# Variants of a minibinder against a universal stress protein

The target is a universal stress protein family protein from Eubacteriales.

Target sequence: MTDDIMVCVTQQRTCERLINKGAILKEKYGSNLYVIHVAKEGTDILGSKDEGNALEYLFDISKGVGADLTVLKSRDIVEAIAEFAVRKNIGHIILGEPPKEYKNEGIIAELKSKLPLCRFYIIPANELV

Starting binder sequence: RPPHRPSLTFRFPGPKGEVSVRLEFIDEPSLDEAAVRARALAWFDRMGRRLRRRGGPAEVTIV

Computed backbone of the complex, before any changes:
Amino acid sequence: MTDDIMVCVTQQRTCERLINKGAILKEKYGSNLYVIHVAKEGTDILGSKDEGNALEYLFDISKGVGADLTVLKSRDIVEAIAEFAVRKNIGHIILGEPPKEYKNEGIIAELKSKLPLCRFYIIPANELV
Amino acid sequence: RPPHRPSLTFRFPGPKGEVSVRLEFIDEPSLDEAAVRARALAWFDRMGRRLRRRGGPAEVTIV
């Protein structure tokens, strides 16, 4: 378990603020910062109408804060996030408050169950404006 | 057991040191490996062109 930081981004509107919060922790711990986006197969990066523009946007922000970027296509979002966190020995996980359509799926609880040693930072929607 | 998660890593210079971008395509183990590879390669090709357009020349590693 390291002080390395993972930022899970889901929406183009909120990802810059999430990544900036990760950058603050990166400076605090002097550790590595990873930005991860999981798009379900059959969907576009960040739900964008232009996947290329979305990718370039994530790339620019990640480069600006010195973060490694990973973009995954997967059918199982929780498993993809959990496997990445284990593989990279992540100690800190930053997520935004889930959208209403995902709140009954228990994604945060499932991630905490799979990653009991990670510290979770769930950022309220009103801080992601 | 053969890998079922094709991925491609691009490394670019950046203001805070080398920046790594990893594109990963995770599919179910029961799918045809040739079909998974074809979809992944097409997506990697499209996205790789956008990354190089934005970041310039990159060192590329296949996993």
């Amino acid at each position: 378990m390291t002080d390395d930081i993972m930022v899970c981004v889901t929406q183009q509107r909120t990802c810059e603020r999430l990544i900036n919060k990760g950058a603050i922790l990166k400076e605090k711990y002097g550790s590595n910062l990873y930005v991860i986006h999981v798009a379900k197969e059959g969907t576009d990066i960040l739900g964008s109408k232009d996947e290329g523009n979305a990718l370039e946007y994530l790339f620019d922000i990640s480069k600006g804060v010195g973060a490694d970027l990973t973009v995954l296509k997967s059918r199982d979002i929780v498993e993809a996030i959990a496997e990445f966190a284990v593989r990279k020995n992540i100690g800190h996980i930053i997520l935004g408050e889930p959208p209403k359509e995902y709140k009954n799926e228990g994604i945060i609880a499932e991630l905490k169950s799979k990653l009991p040693l990670c510290r979770f930072y769930i950022i309220p929607a009103n801080e992601l404006v | 057991r053969p890998p079922h998660r094709p991925s491609l890593t691009f490394r670019f210079p950046g203001p805070k040191g080398e920046v790594s971008v990893r594109l990963e395509f995770i599919d179910e183990p029961s799918l045809d490996e040739a079909a998974v590879r074809a979809r992944a390669l097409a997506w990697f090709d499209r996205m790789g062109r956008r990354l190089r357009r934005r970041g310039g020349p990159a060192e590329v590693t296949i996993v």

All structures and binding outcomes here are computed predictions, not laboratory measurements.

1. The mutant p.Gly55Phe alters the binder's helix where Gly55 only grazes target Phe59. Its predicted grip on the target is tighter than that of the starting design, so it becomes the reference, the design on which further changes are made and judged. The new ring lies against Glu56, Phe59, Asp60 and Lys63 of a target helix. A few contacts elsewhere drop away, but covering surface that glycine leaves open probably outweighs them.

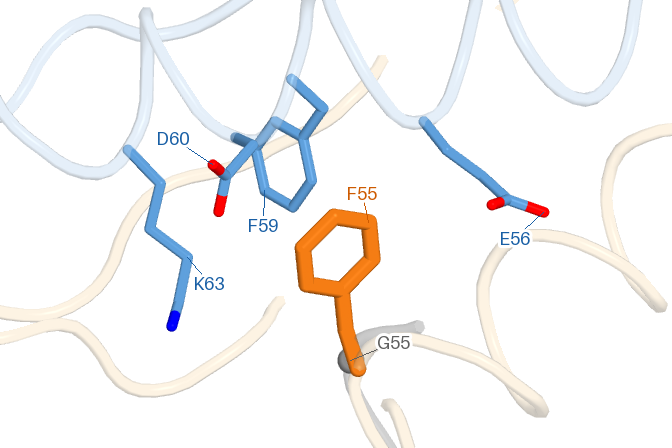
The p.Gly55Phe change with target Glu56, Phe59, Asp60 and Lys63, with the old residue in gray, the new in orange and the target's in blue. Each close-up shows one of several predicted models, with close polar atoms joined by dashes; the text follows the consensus of the predictions, so the two can differ.

2. In p.Ser20Trp + p.Leu23Met, both changes fall on the binder's second strand, which pairs with a target strand. Ser20 hydrogen-bonds to target Asp68, and Leu23 rests on target Leu55. Under these changes, predicted affinity goes down sharply. Trp20 keeps the backbone pairing but loses the side-chain hydrogen bond, while Met23 only brushes target Leu55 and Val71. Either the missing bond or the looser packing could be responsible.

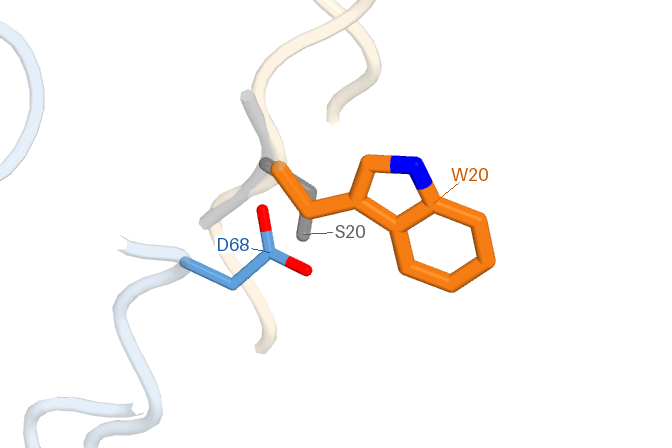
The p.Ser20Trp change beside target Asp68.

3. The mutant p.Arg22Glu + p.Phe55Leu alters strand and helix together. Binder Arg22 lies on target Thr70, near the like charge of target Arg87, and Phe55 covers the target helix. Modelled affinity stands far below that of the reference. Glu22 keeps the Thr70 contact and removes the charge conflict, but Leu55 reaches only target Phe59. The smaller footprint on the helix is a plausible cause, though this pair cannot separate the two changes.

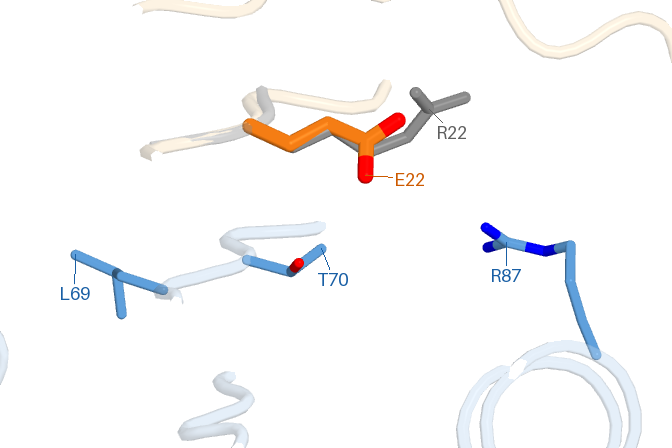
The p.Arg22Glu change with target Leu69, Thr70 and Arg87.

4. With p.Ser20Tyr + p.Glu24Phe, two polar strand residues become aromatic. Ser20 bonds to target Asp68, while Glu24 touches target Leu72 and forms a salt bridge with target Arg87. The predicted interaction loses strength against the reference. Tyr20 leans on Asp68, and Phe24 on target Thr70 and Leu72, with the backbone pairing intact. The added packing apparently fails to repay the loss of the serine's hydrogen bond, the salt bridge, or both.

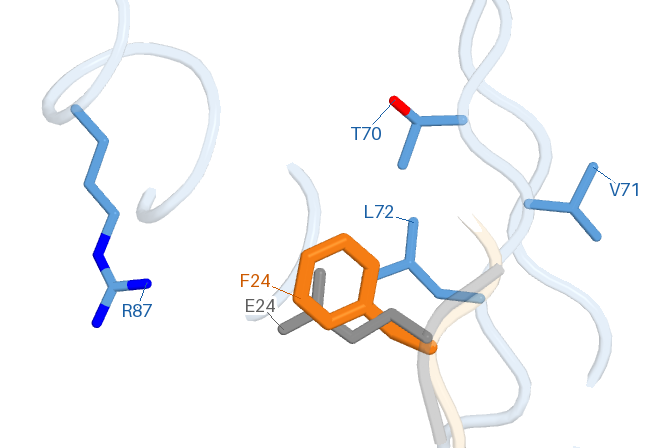
The p.Glu24Phe change with target Thr70, Val71, Leu72 and Arg87.

5. The mutant p.Pro13Ile + p.Glu24Ser replaces a first-strand proline that scarcely reaches target Lys63, and the glutamate that meets target Leu72 and Arg87. Its computed grip is far looser than the reference's. No reliable placement on the target emerges, so there are no new contacts to read. Serine may be too short for the glutamate's packing role, or the proline may help shape the binder, but both ideas are conjecture.

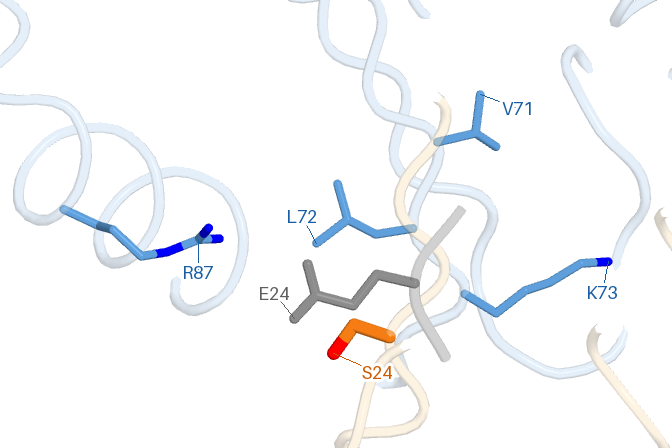
The p.Glu24Ser change, with the mutant laid onto the reference's pose, near target Val71, Leu72, Lys73 and Arg87.

6. Here p.Phe55Leu is made alone, replacing the ring that spans target Glu56, Phe59, Asp60 and Lys63. Under this change, predicted affinity falls steeply. Leucine again retains only Phe59, and binder Ser20 also loses its side-chain bond to target Asp68. Hydrophobic character alone seems insufficient at position 55, where the breadth of the ring probably matters. This change could by itself account for the result of mutant 3.

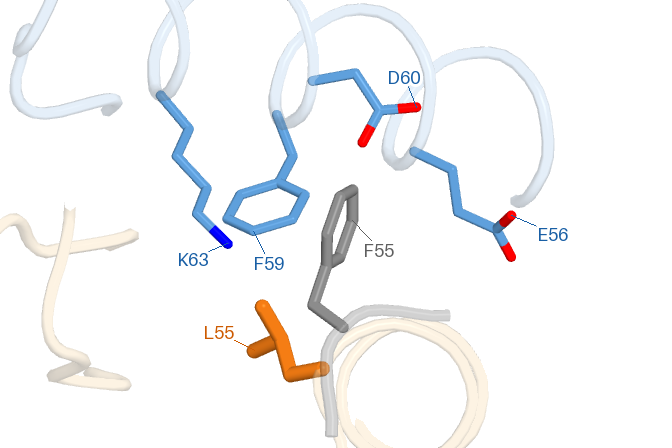
The p.Phe55Leu change facing target Glu56, Phe59, Asp60 and Lys63.

7. The mutant p.Arg54Pro + p.Phe55Gln changes neighbours in the binder's helix. Arg54 forms salt bridges with target Glu56 and Asp60, both of which Phe55 also touches. Expected affinity stands far below that of the reference. The complex cannot be modelled with confidence, so any explanation rests on general chemistry: proline removes the positive charge and tends to disrupt a helix, while glutamine offers no aromatic face.

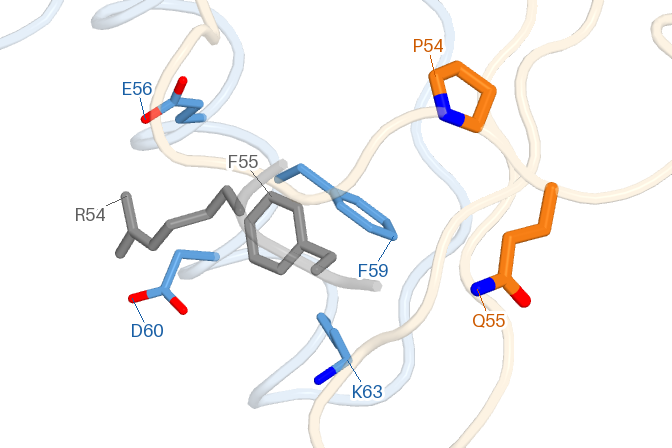
The p.Arg54Pro + p.Phe55Gln changes, with the mutant laid onto the reference's pose, near target Glu56, Phe59, Asp60 and Lys63.

8. In p.Arg22Phe + p.Phe25Ile, the residues replaced are the strand arginine on target Thr70, close to target Arg87, and a ring resting against target Lys73. The modelled interaction gains strength over the reference, and this mutant takes its place. Phe22 covers both Thr70 and Leu72 of the target, whereas Ile25 hardly reaches Lys73. Relief of charge repulsion and nonpolar packing at position 22 are likely contributors, although neither change is tested alone.

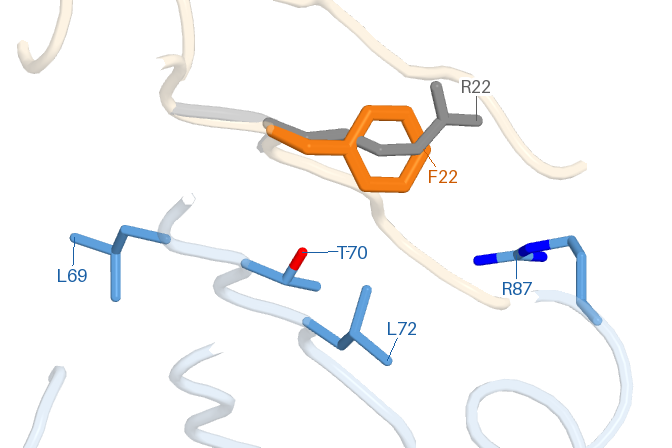
The p.Arg22Phe change with target Leu69, Thr70, Leu72 and Arg87.

9. The mutant p.Leu8Ala shortens a first-strand residue that has no persistent contact with the target. Its predicted grip is no tighter or looser than before, and the reference stays. Ala8 likewise makes no lasting contact, which probably explains the indifference. Elsewhere, binder Val21 regains a contact with target Leu69, to no evident benefit.

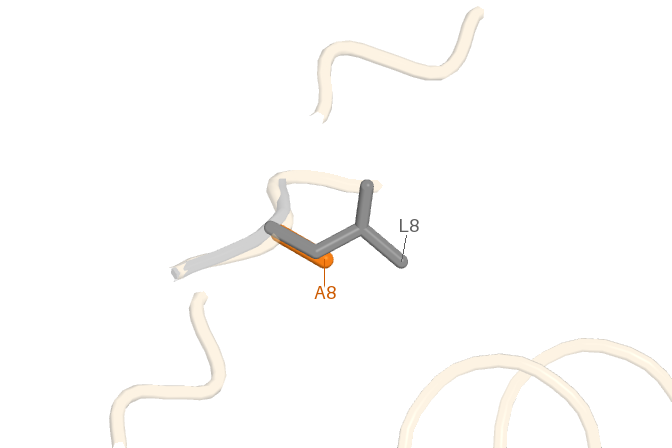
The p.Leu8Ala change, with no target residue near enough to draw.

10. With p.Ser20Arg + p.Glu28Arg, arginines replace the serine bonded to target Asp68 and a loop glutamate lying against target Arg75. Under this pair, computed affinity goes down a long way. Both arginines find salt bridges, Arg20 with Asp68 and Arg28 with target Glu41, so the new contacts do not readily explain the drop. Losing the serine's short hydrogen bond or the loop's contact with Arg75 may cost more than these flexible ion pairs return.

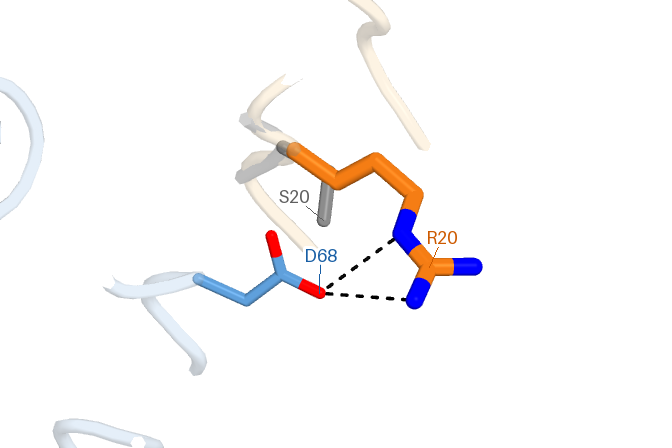
The p.Ser20Arg change beside target Asp68.

11. The mutant p.Asp27Ala + p.Glu28Pro removes two acids from the loop after the binder's second strand. Asp27 sits near the like charge of target Glu41, and Glu28 touches target Arg75. Predicted affinity stands above that of the reference, and both changes are carried forward. Ala27 makes no lasting contact, Pro28 still meets Arg75, and binder Glu24 loses its salt bridge to target Arg87. Less repulsion and a stiffer loop could each contribute.

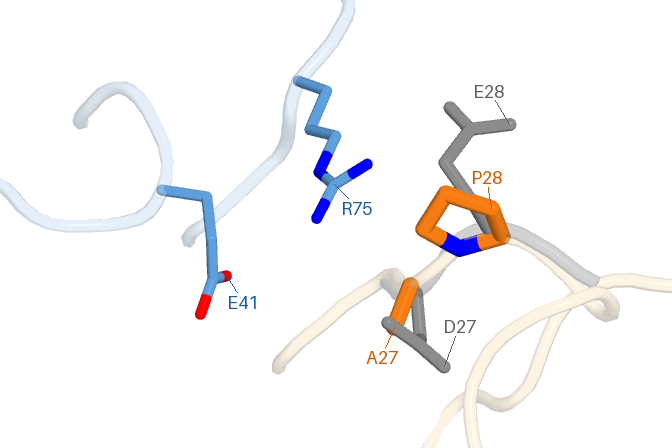
The p.Asp27Ala + p.Glu28Pro changes with target Glu41 and Arg75.

12. The change p.Met47Leu affects a helix residue that nestles against target Glu51, Gly52 and Leu55. The modelled interaction keeps the strength of the reference, which retains methionine. Leu47 holds on to Glu51 and Leu55 but not Gly52. A nonpolar side chain of similar size appears to serve about equally well on this patch.

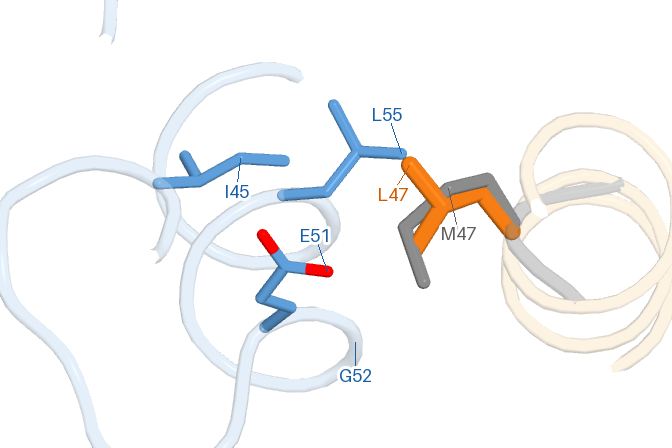
The p.Met47Leu change among target Ile45, Glu51, Gly52 and Leu55.

13. The mutant p.Lys16Gln removes a charge from the loop between the binder's first two strands, where Lys16 touches target Gly66. Its expected grip is neither tighter nor looser than before, and the change is not kept. Gln16 preserves that contact and adds a hydrogen bond to target Lys26. Such a bond may do little more than replace bonds to water.

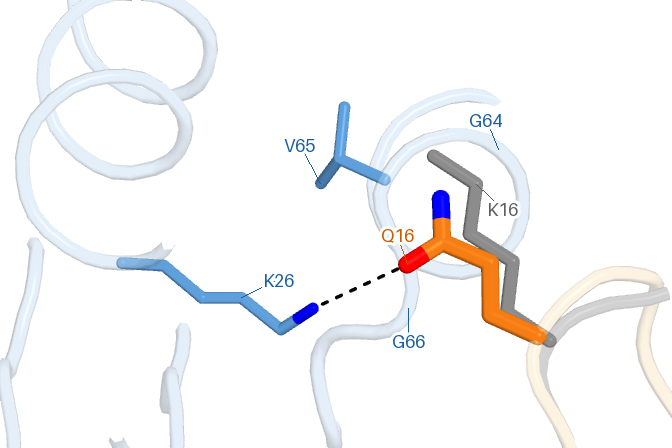
The p.Lys16Gln change with target Lys26, Gly64, Val65 and Gly66.

14. In p.Phe22Leu, the strand residue covering target Thr70 and Leu72 becomes smaller. Under this change, predicted affinity holds steady, and the reference keeps Phe22. Leu22 maintains the backbone bonds and the Thr70 contact but no longer reaches Leu72. The ring therefore looks dispensable. If position 22 contributes to the gain in mutant 8, trading arginine for a nonpolar residue is the likelier reason.

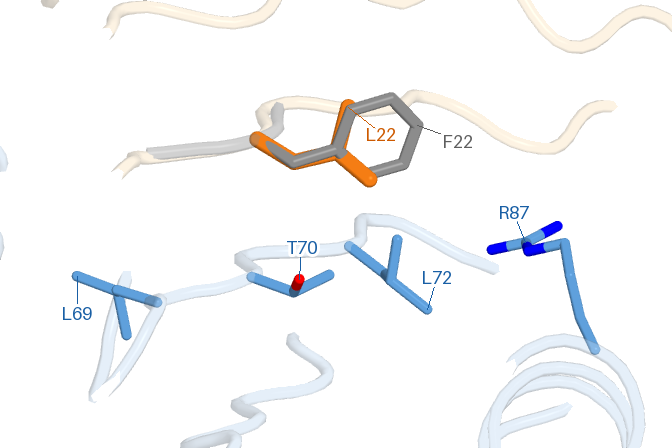
The p.Phe22Leu change with target Leu69, Thr70, Leu72 and Arg87.

15. The mutant p.Glu24Met replaces a glutamate that lies on target Leu72 and pairs through its backbone with target Val71 and Lys73. Computed affinity stands level with that of the reference, which is unchanged. Met24 reproduces all of these contacts. With the salt bridge to target Arg87 already absent from the reference, a long, flexible side chain seems sufficient here, charged or not.

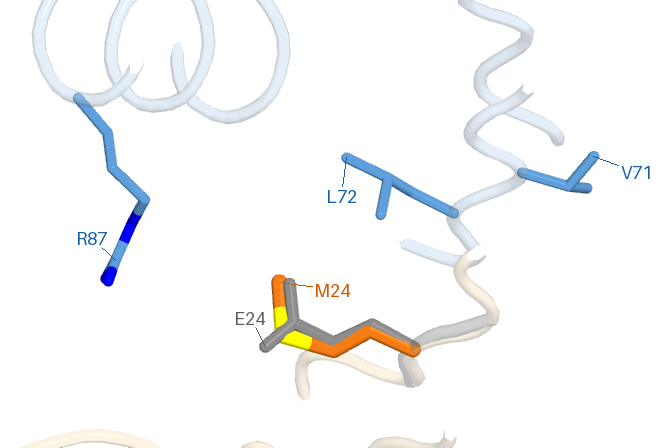
The p.Glu24Met change with target Val71, Leu72 and Arg87.

16. The pair p.Ile25Leu + p.Leu31Glu alters a strand residue that skims target Glu41 and Lys73, and a loop residue that skims target Arg75. The predicted interaction keeps the strength of the reference, and neither change is adopted. Leu25 settles against Glu41, while Glu31 brings a like charge near that same acid. Binder Glu24 recovers its bridge to target Arg87, and binder Trp43 loses target Ile45. These shifts may cancel, or each may matter little.

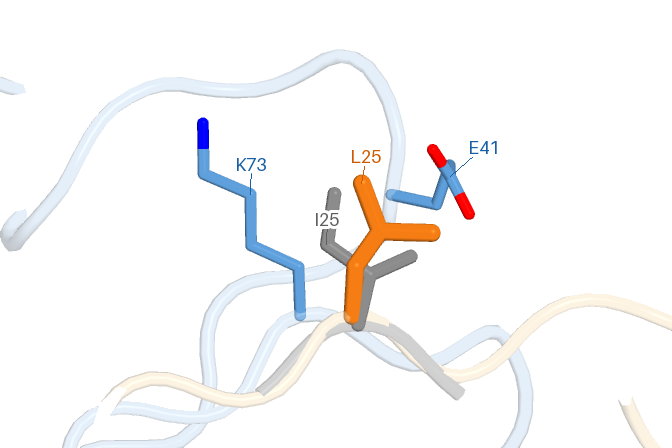
The p.Ile25Leu change with target Glu41 and Lys73.

17. The mutant p.Arg50Phe + p.Phe55Tyr changes two helix residues. Arg50 forms salt bridges with target Asp50 and Glu56, hydrogen-bonds to target Asn53 and touches target Gly52; Phe55 now lies on target Glu56, Phe59 and Asp60. The modelled grip is looser than before. Phe50 rests on Gly52 and Glu56 but makes none of the arginine's polar bonds. Tyr55 touches Phe59 and target Lys63 and adds hydrogen bonds to Glu56 and Asp60, while binder Leu51 and Arg54 lose contacts. Removing a positive charge from this acidic patch is a likely cost, though the tyrosine may share the blame.

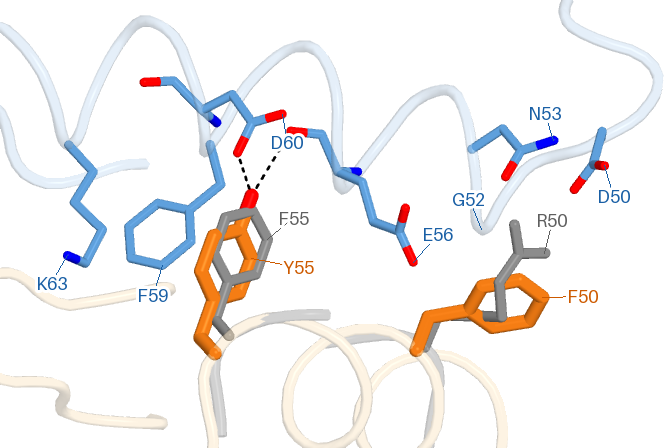
The p.Arg50Phe + p.Phe55Tyr changes with target Asp50, Gly52, Asn53, Glu56, Phe59, Asp60 and Lys63.

18. In p.Leu31Lys + p.Arg39Glu, the residues replaced are the loop leucine that grazes target Arg75 and a helix arginine bridged to target Glu41. Under these changes, expected affinity holds steady, and the reference stays. Glu39 has no stable partner on the target, but Lys31 takes over the salt bridge to Glu41, despite lying near Arg75. One positive charge plausibly stands in for the other.

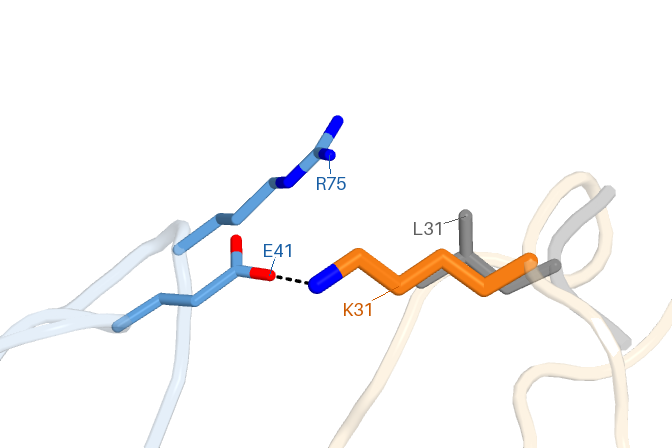
The p.Leu31Lys change with target Glu41 and Arg75.

The best design of the series is mutant 11, which carries p.Arg22Phe + p.Phe25Ile + p.Asp27Ala + p.Glu28Pro + p.Gly55Phe. It is predicted to bind far better than the starting design, and its interface is modelled with confidence.

Final binder sequence: RPPHRPSLTFRFPGPKGEVSVFLEIIAPPSLDEAAVRARALAWFDRMGRRLRRRFGPAEVTIV

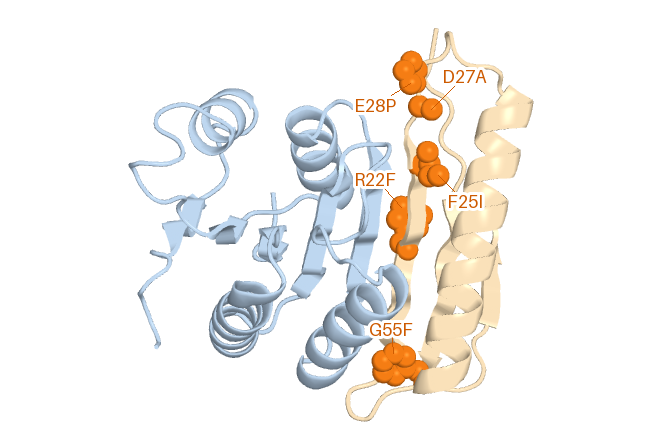
The whole final complex, with the target in pale blue, the binder in pale orange and the side chains that differ from the start as orange spheres.

The predictions favor a binder that pairs a strand with the target's strand and lays a helix against the neighbouring target helix. Binder positions 20, 22, 24 and 26 supply backbone hydrogen bonds to target Leu69, Val71 and Lys73. Serine is the safest choice at 20, facing target Asp68: every bulky replacement fares worse, although each comes with a second change. Position 22 suits a nonpolar residue, phenylalanine or leucine, and 24 accepts glutamate or methionine. In the following loop, Ala27 with Pro28 is preferred to two acids.

On the binder's helix, the clearest predicted preference is for phenylalanine at 55, spread across target Phe59 and its neighbours. Binder Trp43, Met47 and Leu51 provide further packing, with leucine tolerated at 47, while Arg50, Arg53 and Arg54 meet the acidic patch of target Asp50, Glu56 and Asp60. The predictions argue against glycine or leucine at 55 and, less directly, against giving up Arg50 or Arg54 or putting proline in the helix. They also give little reason to chase an extra hydrogen bond or salt bridge from the loops, since such contacts appear here without any gain in predicted affinity.